What does a binder meet when it settles on this patch of FaeA, a PapI-family transcriptional regulator from Escherichia coli? It meets a mixed surface: the end of a helix rich in lysine, the loop that follows it, and a pair of strands carrying both greasy and charged side chains. The binder laid over that patch is a nanobody, a single antibody domain that makes contact mostly through its three variable loops, CDR1, CDR2 and CDR3. Every structure and every verdict below is a prediction model's opinion of the interface, and none of it is measured in a laboratory.

The target's sequence: MNKNIAENIISFMEGQKKSAGRTFFSSREIAGAISLTVHQVRTGLEMLQAAGVVEKVKVRGENAWRWYLF

The starting nanobody's sequence: QVQLVESGGGLVQAGASLRLSCAASGSTSTFRILFMGWYRQAPGKQRELVAAIYSPRGTINYADSVKGRFTISRDRAKNMVYLQMNSLKPEDTAVYYCNFHTKLGEILDISWGQGTQVTVSS

A model of the two together, with the target as the first chain:
Amino acid sequence: MNKNIAENIISFMEGQKKSAGRTFFSSREIAGAISLTVHQVRTGLEMLQAAGVVEKVKVRGENAWRWYLF
Amino acid sequence: QVQLVESGGGLVQAGASLRLSCAASGSTSTFRILFMGWYRQAPGKQRELVAAIYSPRGTINYADSVKGRFTISRDRAKNMVYLQMNSLKPEDTAVYYCNFHTKLGEILDISWGQGTQVTVSS
Repeated sequence: MNKNIAENIISFMEGQKKSAGRTFFSSREIAGAISLTVHQVRTGLEMLQAAGVVEKVKVRGENAWRWYLF
Repeated sequence: QVQLVESGGGLVQAGASLRLSCAASGSTSTFRILFMGWYRQAPGKQRELVAAIYSPRGTINYADSVKGRFTISRDRAKNMVYLQMNSLKPEDTAVYYCNFHTKLGEILDISWGQGTQVTVSS
């Protein structure tokens, strides 16, 4: 796994949490923001979930998966 | 799904203190709480984050306008969150809302209380 991908993901998510109070994100949104493929981002997010940094969730009332930043 | 009940709002003079409380109750005892926070909304303005606790690490964040004056705290055993508001200013006048993010299985719920009015007279 490329450590730079995971670092870029968490940098974006933490930045959004600090600046806008955001706690959950889609893979497509992250991929667009850091100029990676959705597949690369999902792989990085799975690594971060294994490390306890994020968690995959389904927001009630929405038909889509999101990644929750702790 | 959890239901949130705020209390502790009121009308006070500038410089006074108030303590807001938020109690979570609901159908299942197996949910995890991921976020507990206070937002406020003044007339004609957007709702803004005031203070939050992010579980499980307990990281706390405050809006710049309230740092040093407000303190968020929690009672994990009772599923309670509090906002101690000291040195209140007229600019703090708003409806204050409690917000929880809870998870049961894979489902994330975002719950809002109905709000409690805080009015600070000059």

Residues are counted straight along each chain as shown, not by an antibody numbering scheme. On the target, the greasy part of the patch is F24, V57, V59, Y68 and F70. Around it lie the positive charges K17, K18, K58 and R60, the negative charge E55, and the polar T23. In the starting nanobody, CDR3 does most of the work. Its L108 sits among the greasy residues, D109 pairs its charge with R60, and K103 does the same with E55. CDR1 adds L34 against Y68 and F70, while CDR2 adds Y54 over K17 and T23. This is the first working design, and each variant is compared with the working design of its moment.

What happens if the middle of CDR3 grows? Consider L108W. In the working design, the binder's L108 packs against the target's F24, V57, V59 and Y68, and its backbone hydrogen-bonds with the backbone of K58 and R60. Tryptophan is also greasy, but much larger.

Result: predicted affinity decreases sharply, and the working design keeps L108. The model no longer finds a placement it trusts, so there are no new contacts to read. A likely reason is bulk: the space that holds leucine may not admit a double ring.

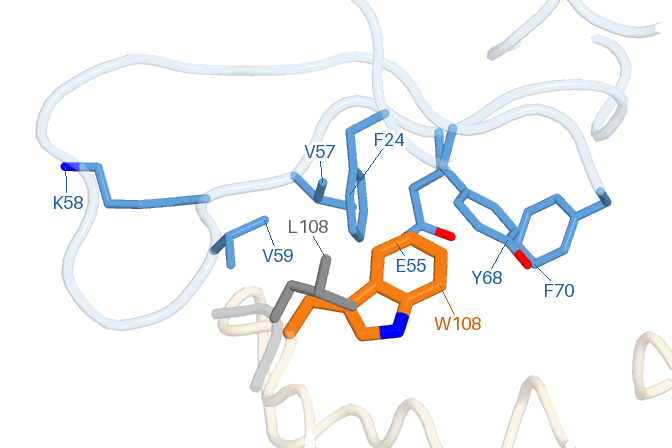
Close-up of L108W, with the old side chain in gray, the new one in orange and the target's F24, E55, V57, K58, V59, Y68 and F70 in blue. Here and below, any dashes link polar atoms that lie close in one sampled model; the text counts only contacts that most of the models share.

Can a charged side chain serve where CDR3 meets T23 and Y68? The substitution is H101E. The binder's H101 rests on both of those target residues and hydrogen-bonds to Y68.

Result: the variant is predicted to stabilize the complex, and H101E is carried forward. E101 now hydrogen-bonds to both T23 and Y68 and still lies against T23, although the neighboring I107 gives up its contact with K58. The second polar partner probably accounts for some of the gain, since glutamate suits a site offering two hydroxyl groups.

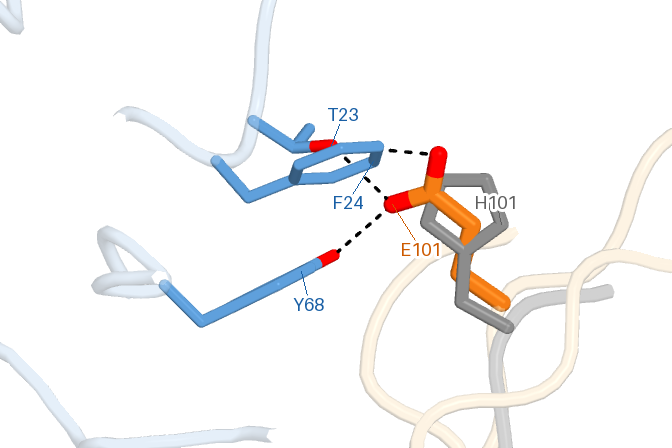
Close-up of H101E beside the target's T23, F24 and Y68.

Over in CDR2, would a larger aromatic ring cover the helix end better? Y54W tests this. The binder's Y54 lies over the target's K17 and T23.

Result: computed binding goes down. W54 covers the same two residues, so the contacts do not explain the loss. Perhaps the larger ring fits less comfortably, but that is only a guess. Y54 stays.

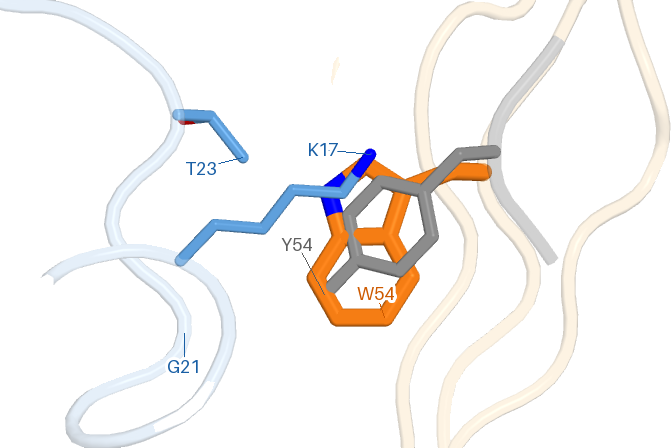
Close-up of Y54W near the target's K17, G21 and T23.

And if that ring is removed altogether? Y54A trims the same binder residue, with its cover over the target's K17 and T23, down to a single methyl group.

Result: this substitution is predicted to be harmful, and Y54 remains in the working design. A54 keeps only a marginal contact with K17 and none with T23. The side chain of the binder's Y39 does gain a hydrogen bond to the backbone of G21, but that does not make up the difference. The lost coverage is the likely cause.

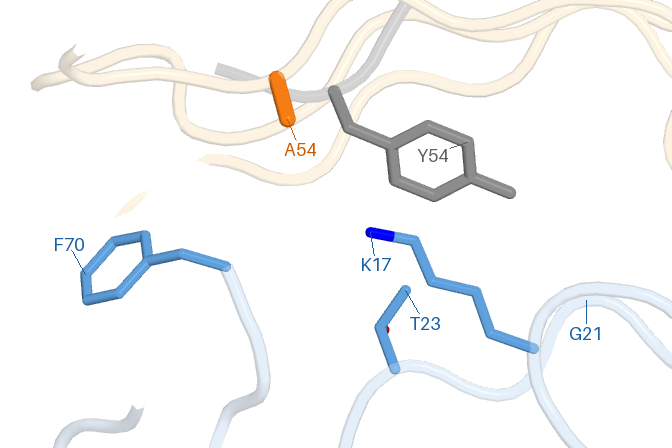
Close-up of Y54A, with the target's K17, G21, T23 and F70.

Back in CDR3, how closely must the greasy side chain match leucine? L108V keeps the character and removes one carbon. L108 still sits among the target's F24, V57, V59 and Y68, with its backbone paired to K58 and R60.

Result: the complex is predicted to be strongly destabilized, and L108 is retained. Again the model commits to no placement. Valine is greasy but shorter, so it may fail to fill the space that leucine occupies.

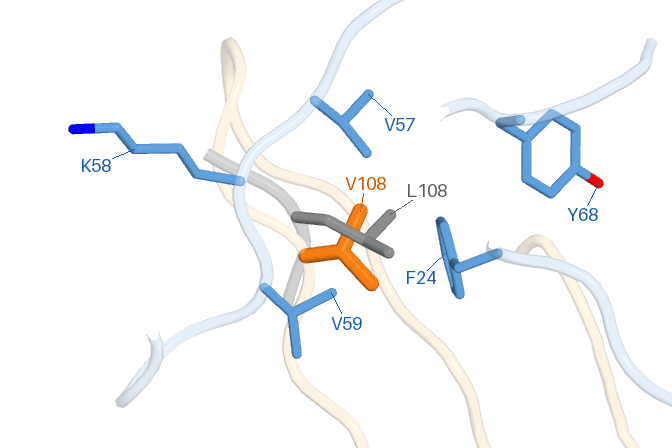
Close-up of L108V among the target's F24, V57, K58, V59 and Y68.

What do the next residues along the loop contribute? This variant changes two of them together, D109K and I110V. The binder's D109 packs against the target's R60 and forms a salt bridge with it, while I110 packs against F24.

Result: computed binding drops steeply, and neither substitution is kept. The interface is no longer placed with confidence. Putting a lysine opposite an arginine replaces attraction with repulsion, which is a plausible cause, but the pair cannot show how much I110V adds.

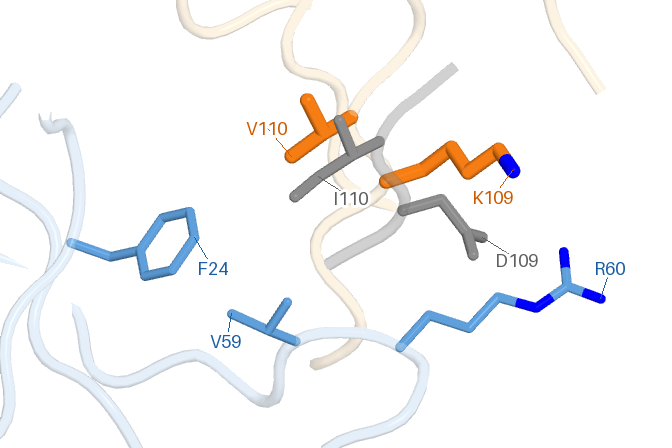
Close-up of D109K and I110V near the target's F24, V59 and R60.

E101 now holds the target's T23 and Y68 by hydrogen bonds and also packs on T23. Would an aromatic residue with a hydroxyl do as well? The substitution is E101Y.

Result: predicted affinity falls heavily, so E101 stays. Y101 leaves its old partners and lies on F24 instead. Nearby, L34 loses F70 and L108 loses Y68, while Y54 and the backbone of L34 pick up new hydrogen bonds. The neutral, bulkier ring probably gives up the polar match and disturbs its greasy neighbors.

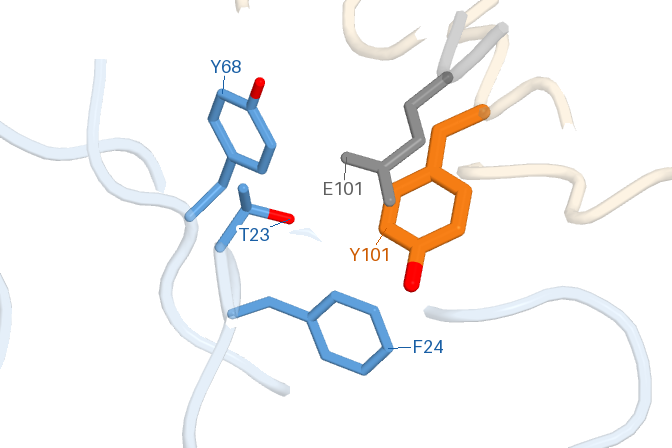
Close-up of E101Y beside the target's T23, F24 and Y68.

Could a long, charged side chain reach past the greasy patch? L108K asks this of the same leucine, which touches the target's F24, V57, V59 and Y68 and pairs through its backbone with K58 and R60.

Result: the variant is predicted to be very harmful, and L108 holds its place. No trustworthy pose emerges. A positive charge is a poor match for greasy surroundings, and the target already has K58 and R60 close by.

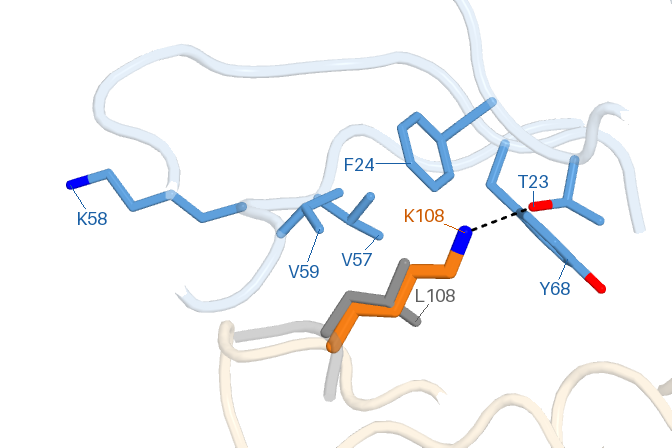
Close-up of L108K near the target's T23, F24, V57, K58, V59 and Y68.

What if one greasy contact grows while another disappears? Here L34F and I110G come together. The binder's L34 packs against the target's Y68 and F70, and its I110 against F24.

Result: computed binding goes far down, and both original residues stay. The predicted interface loses its definition. Glycine has no side chain to offer F24, which may be part of the trouble, but the share belonging to L34F remains unknown.

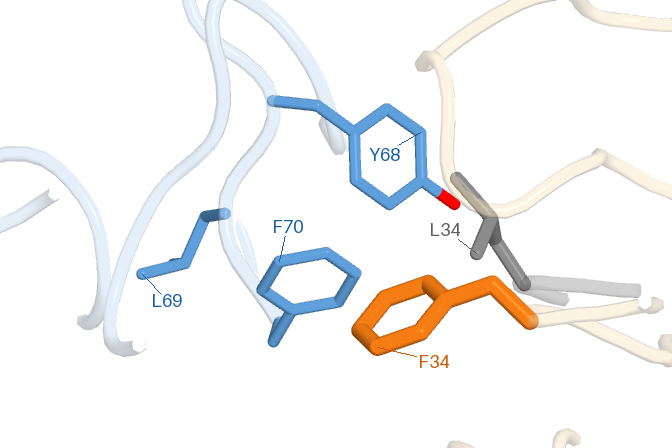
Close-up of L34F, laid onto the earlier design's pose, with the target's Y68, L69 and F70.

Does I110 have room to become aromatic? I110Y is tested alone, starting from the contact between the binder's I110 and the target's F24.

Result: the substitution is predicted to destabilize the complex severely, and I110 is kept. Yet Y110 touches F24 and adds V59, so a count of neighbors would point the wrong way. The contacts leave the loss unexplained; the extra bulk may carry a cost they do not show.

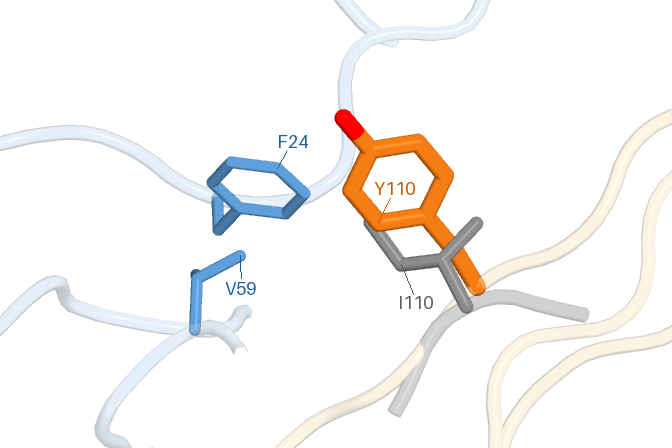
Close-up of I110Y with the target's F24 and V59.

Does the charge at position 106 matter? E106Q removes it while keeping nearly the same shape. The binder's E106 packs against the target's W65, and its backbone pairs with that of K58.

Result: predicted affinity increases, and E106Q joins H101E in the working design. Q106 keeps both interactions, so the contacts alone do not account for the gain. One possibility is that an uncharged side chain sits more easily against the aromatic W65.

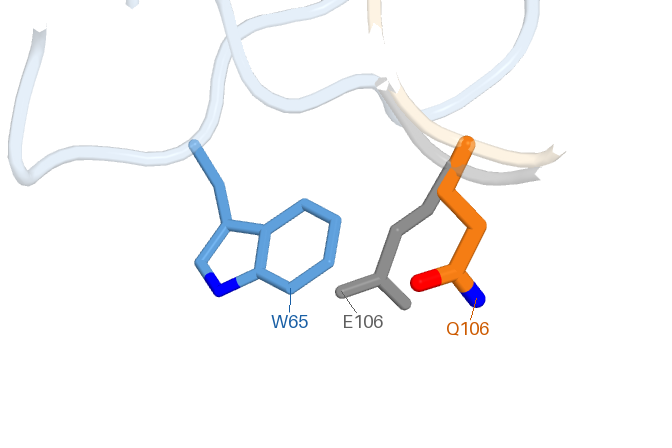
Close-up of E106Q beside the target's W65.

Can CDR1 accept a charge? L34K replaces the leucine that packs against the target's Y68 and F70.

Result: computed binding falls by a wide margin, and L34 stays. K34 still lies along Y68 but loses F70. Lysine's charge is probably costly beside these aromatic residues.

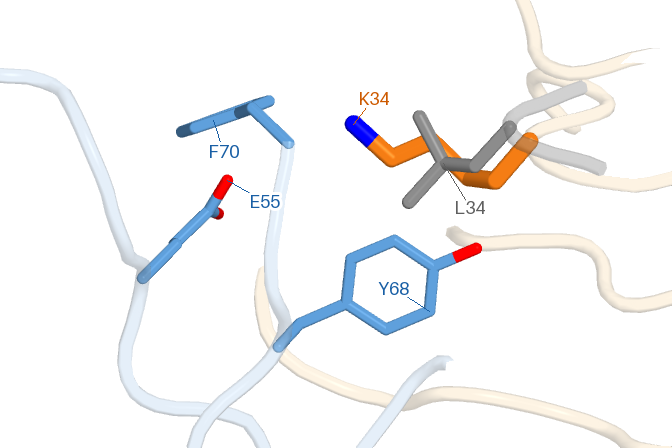
Close-up of L34K with the target's E55, Y68 and F70.

What of a CDR3 residue that faces no target partner? L104Y changes one: the binder's L104 makes no lasting contact with the target.

Result: this is predicted to be harmless, with binding essentially unchanged, and the working design keeps L104. Y104 finds no lasting partner either, which fits the flat outcome.

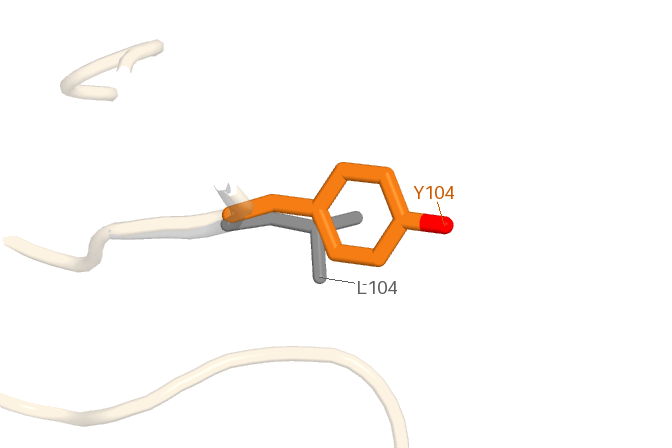
Close-up of L104Y, with no target residue near enough to be drawn.

Can two edges of the interface be extended at once? The variant joins N61K with I107F. The side chain of the binder's N61 hydrogen-bonds to the backbone of the target's K18, and I107 packs against R60.

Result: the pair is predicted to be harmful, and neither change is adopted. F107 spreads over K58, V59 and R60, and R32 forms a salt bridge with E55. Against that, K61 is left with only a slight contact with E14, and L34 loses F70. The missing hydrogen bond at K18 is a plausible cost, but the two substitutions cannot be judged separately.

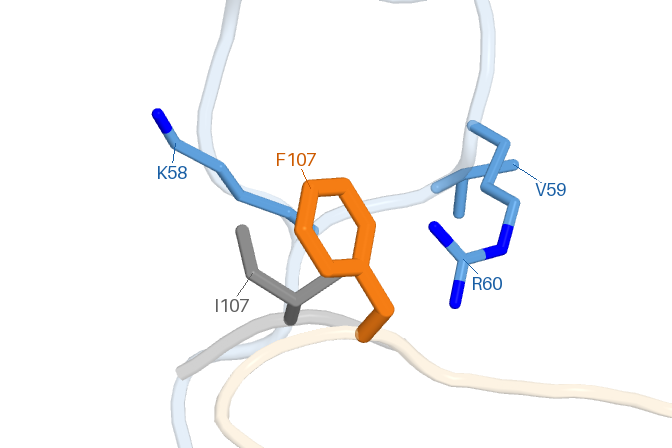
Close-up of I107F near the target's K58, V59 and R60.

Would smaller polar groups suit positions 54 and 106? Y54N and Q106D arrive together. Y54 covers the target's K17 and T23; Q106 packs against W65 and pairs through its backbone with K58.

Result: predicted affinity decreases, and Y54 and Q106 both remain. N54 hydrogen-bonds to K17 but no longer covers T23, while D106 keeps the contacts of Q106. Less coverage by N54 or the restored negative charge at 106 could be responsible, and the pair does not say which.

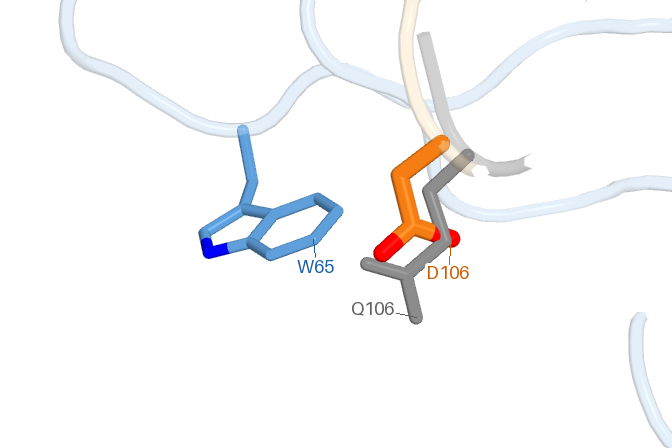
Close-up of Q106D beside the target's W65.

And if position 54 carries a full negative charge? Y54D is paired with I33V. Y54 packs on the target's K17 and T23, whereas the binder's I33 has no lasting contact with the target.

Result: the variant is predicted to be helpful, and both substitutions enter the working design. D54 packs against K17 and forms a salt bridge with it, F35 now reaches K17 and G21, and the side chain of Q106 hydrogen-bonds to the backbone of K56. V33 still touches nothing on the target. Opposite charges meeting at K17 are the likeliest source of the gain, though a share from I33V cannot be excluded.

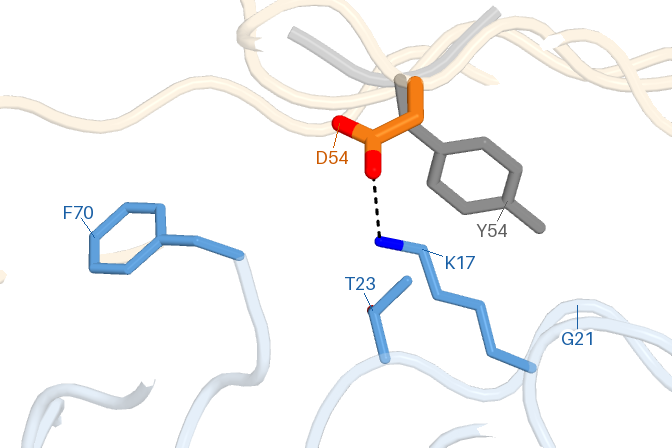
Close-up of Y54D with the target's K17, G21, T23 and F70.

Which design, then, comes out best overall? It is this one, carrying I33V, Y54D, H101E and E106Q, and its predicted affinity is far above that of the starting nanobody.

The best design's sequence: QVQLVESGGGLVQAGASLRLSCAASGSTSTFRVLFMGWYRQAPGKQRELVAAIDSPRGTINYADSVKGRFTISRDRAKNMVYLQMNSLKPEDTAVYYCNFETKLGQILDISWGQGTQVTVSS

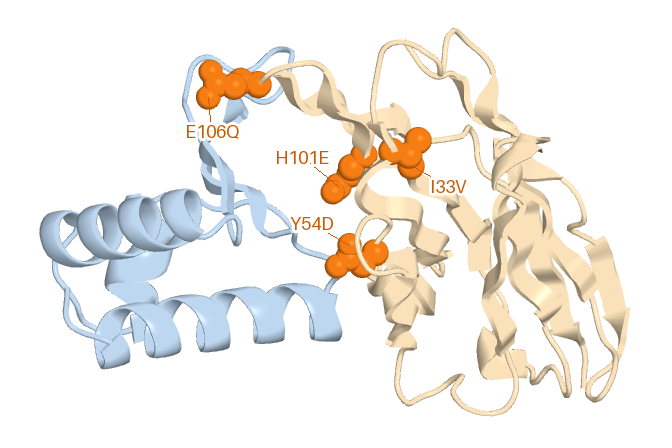
The whole final complex, with the target in pale blue, the binder in pale orange and the side chains that differ from the start as orange spheres.

So what does this target want from a binder? The predictions favor a greasy center with well-placed charges around it. At the center, position 108 calls for leucine: larger, shorter and charged replacements all fail there. Position 34 also favors leucine against Y68 and F70; lysine fails alone, while phenylalanine has been seen only alongside another change. At 110, isoleucine against F24 is the safe choice, since tyrosine fails alone and valine and glycine fail in company.

Around that center, the chemistry should answer the target's own. Glutamate at 101 suits T23 and Y68 better than histidine or tyrosine. Aspartate at 54 appears to suit K17, where tryptophan and alanine do worse than tyrosine and asparagine arrives in a losing pair. Aspartate at 109 is best left facing R60, though its one replacement was also tested in a pair. At 106, a neutral glutamine beside W65 is favored over glutamate.

What should be avoided? Above all, a positive charge in the greasy center, and extra bulk added merely to gain contacts: I110Y touches more of the target and still does far worse.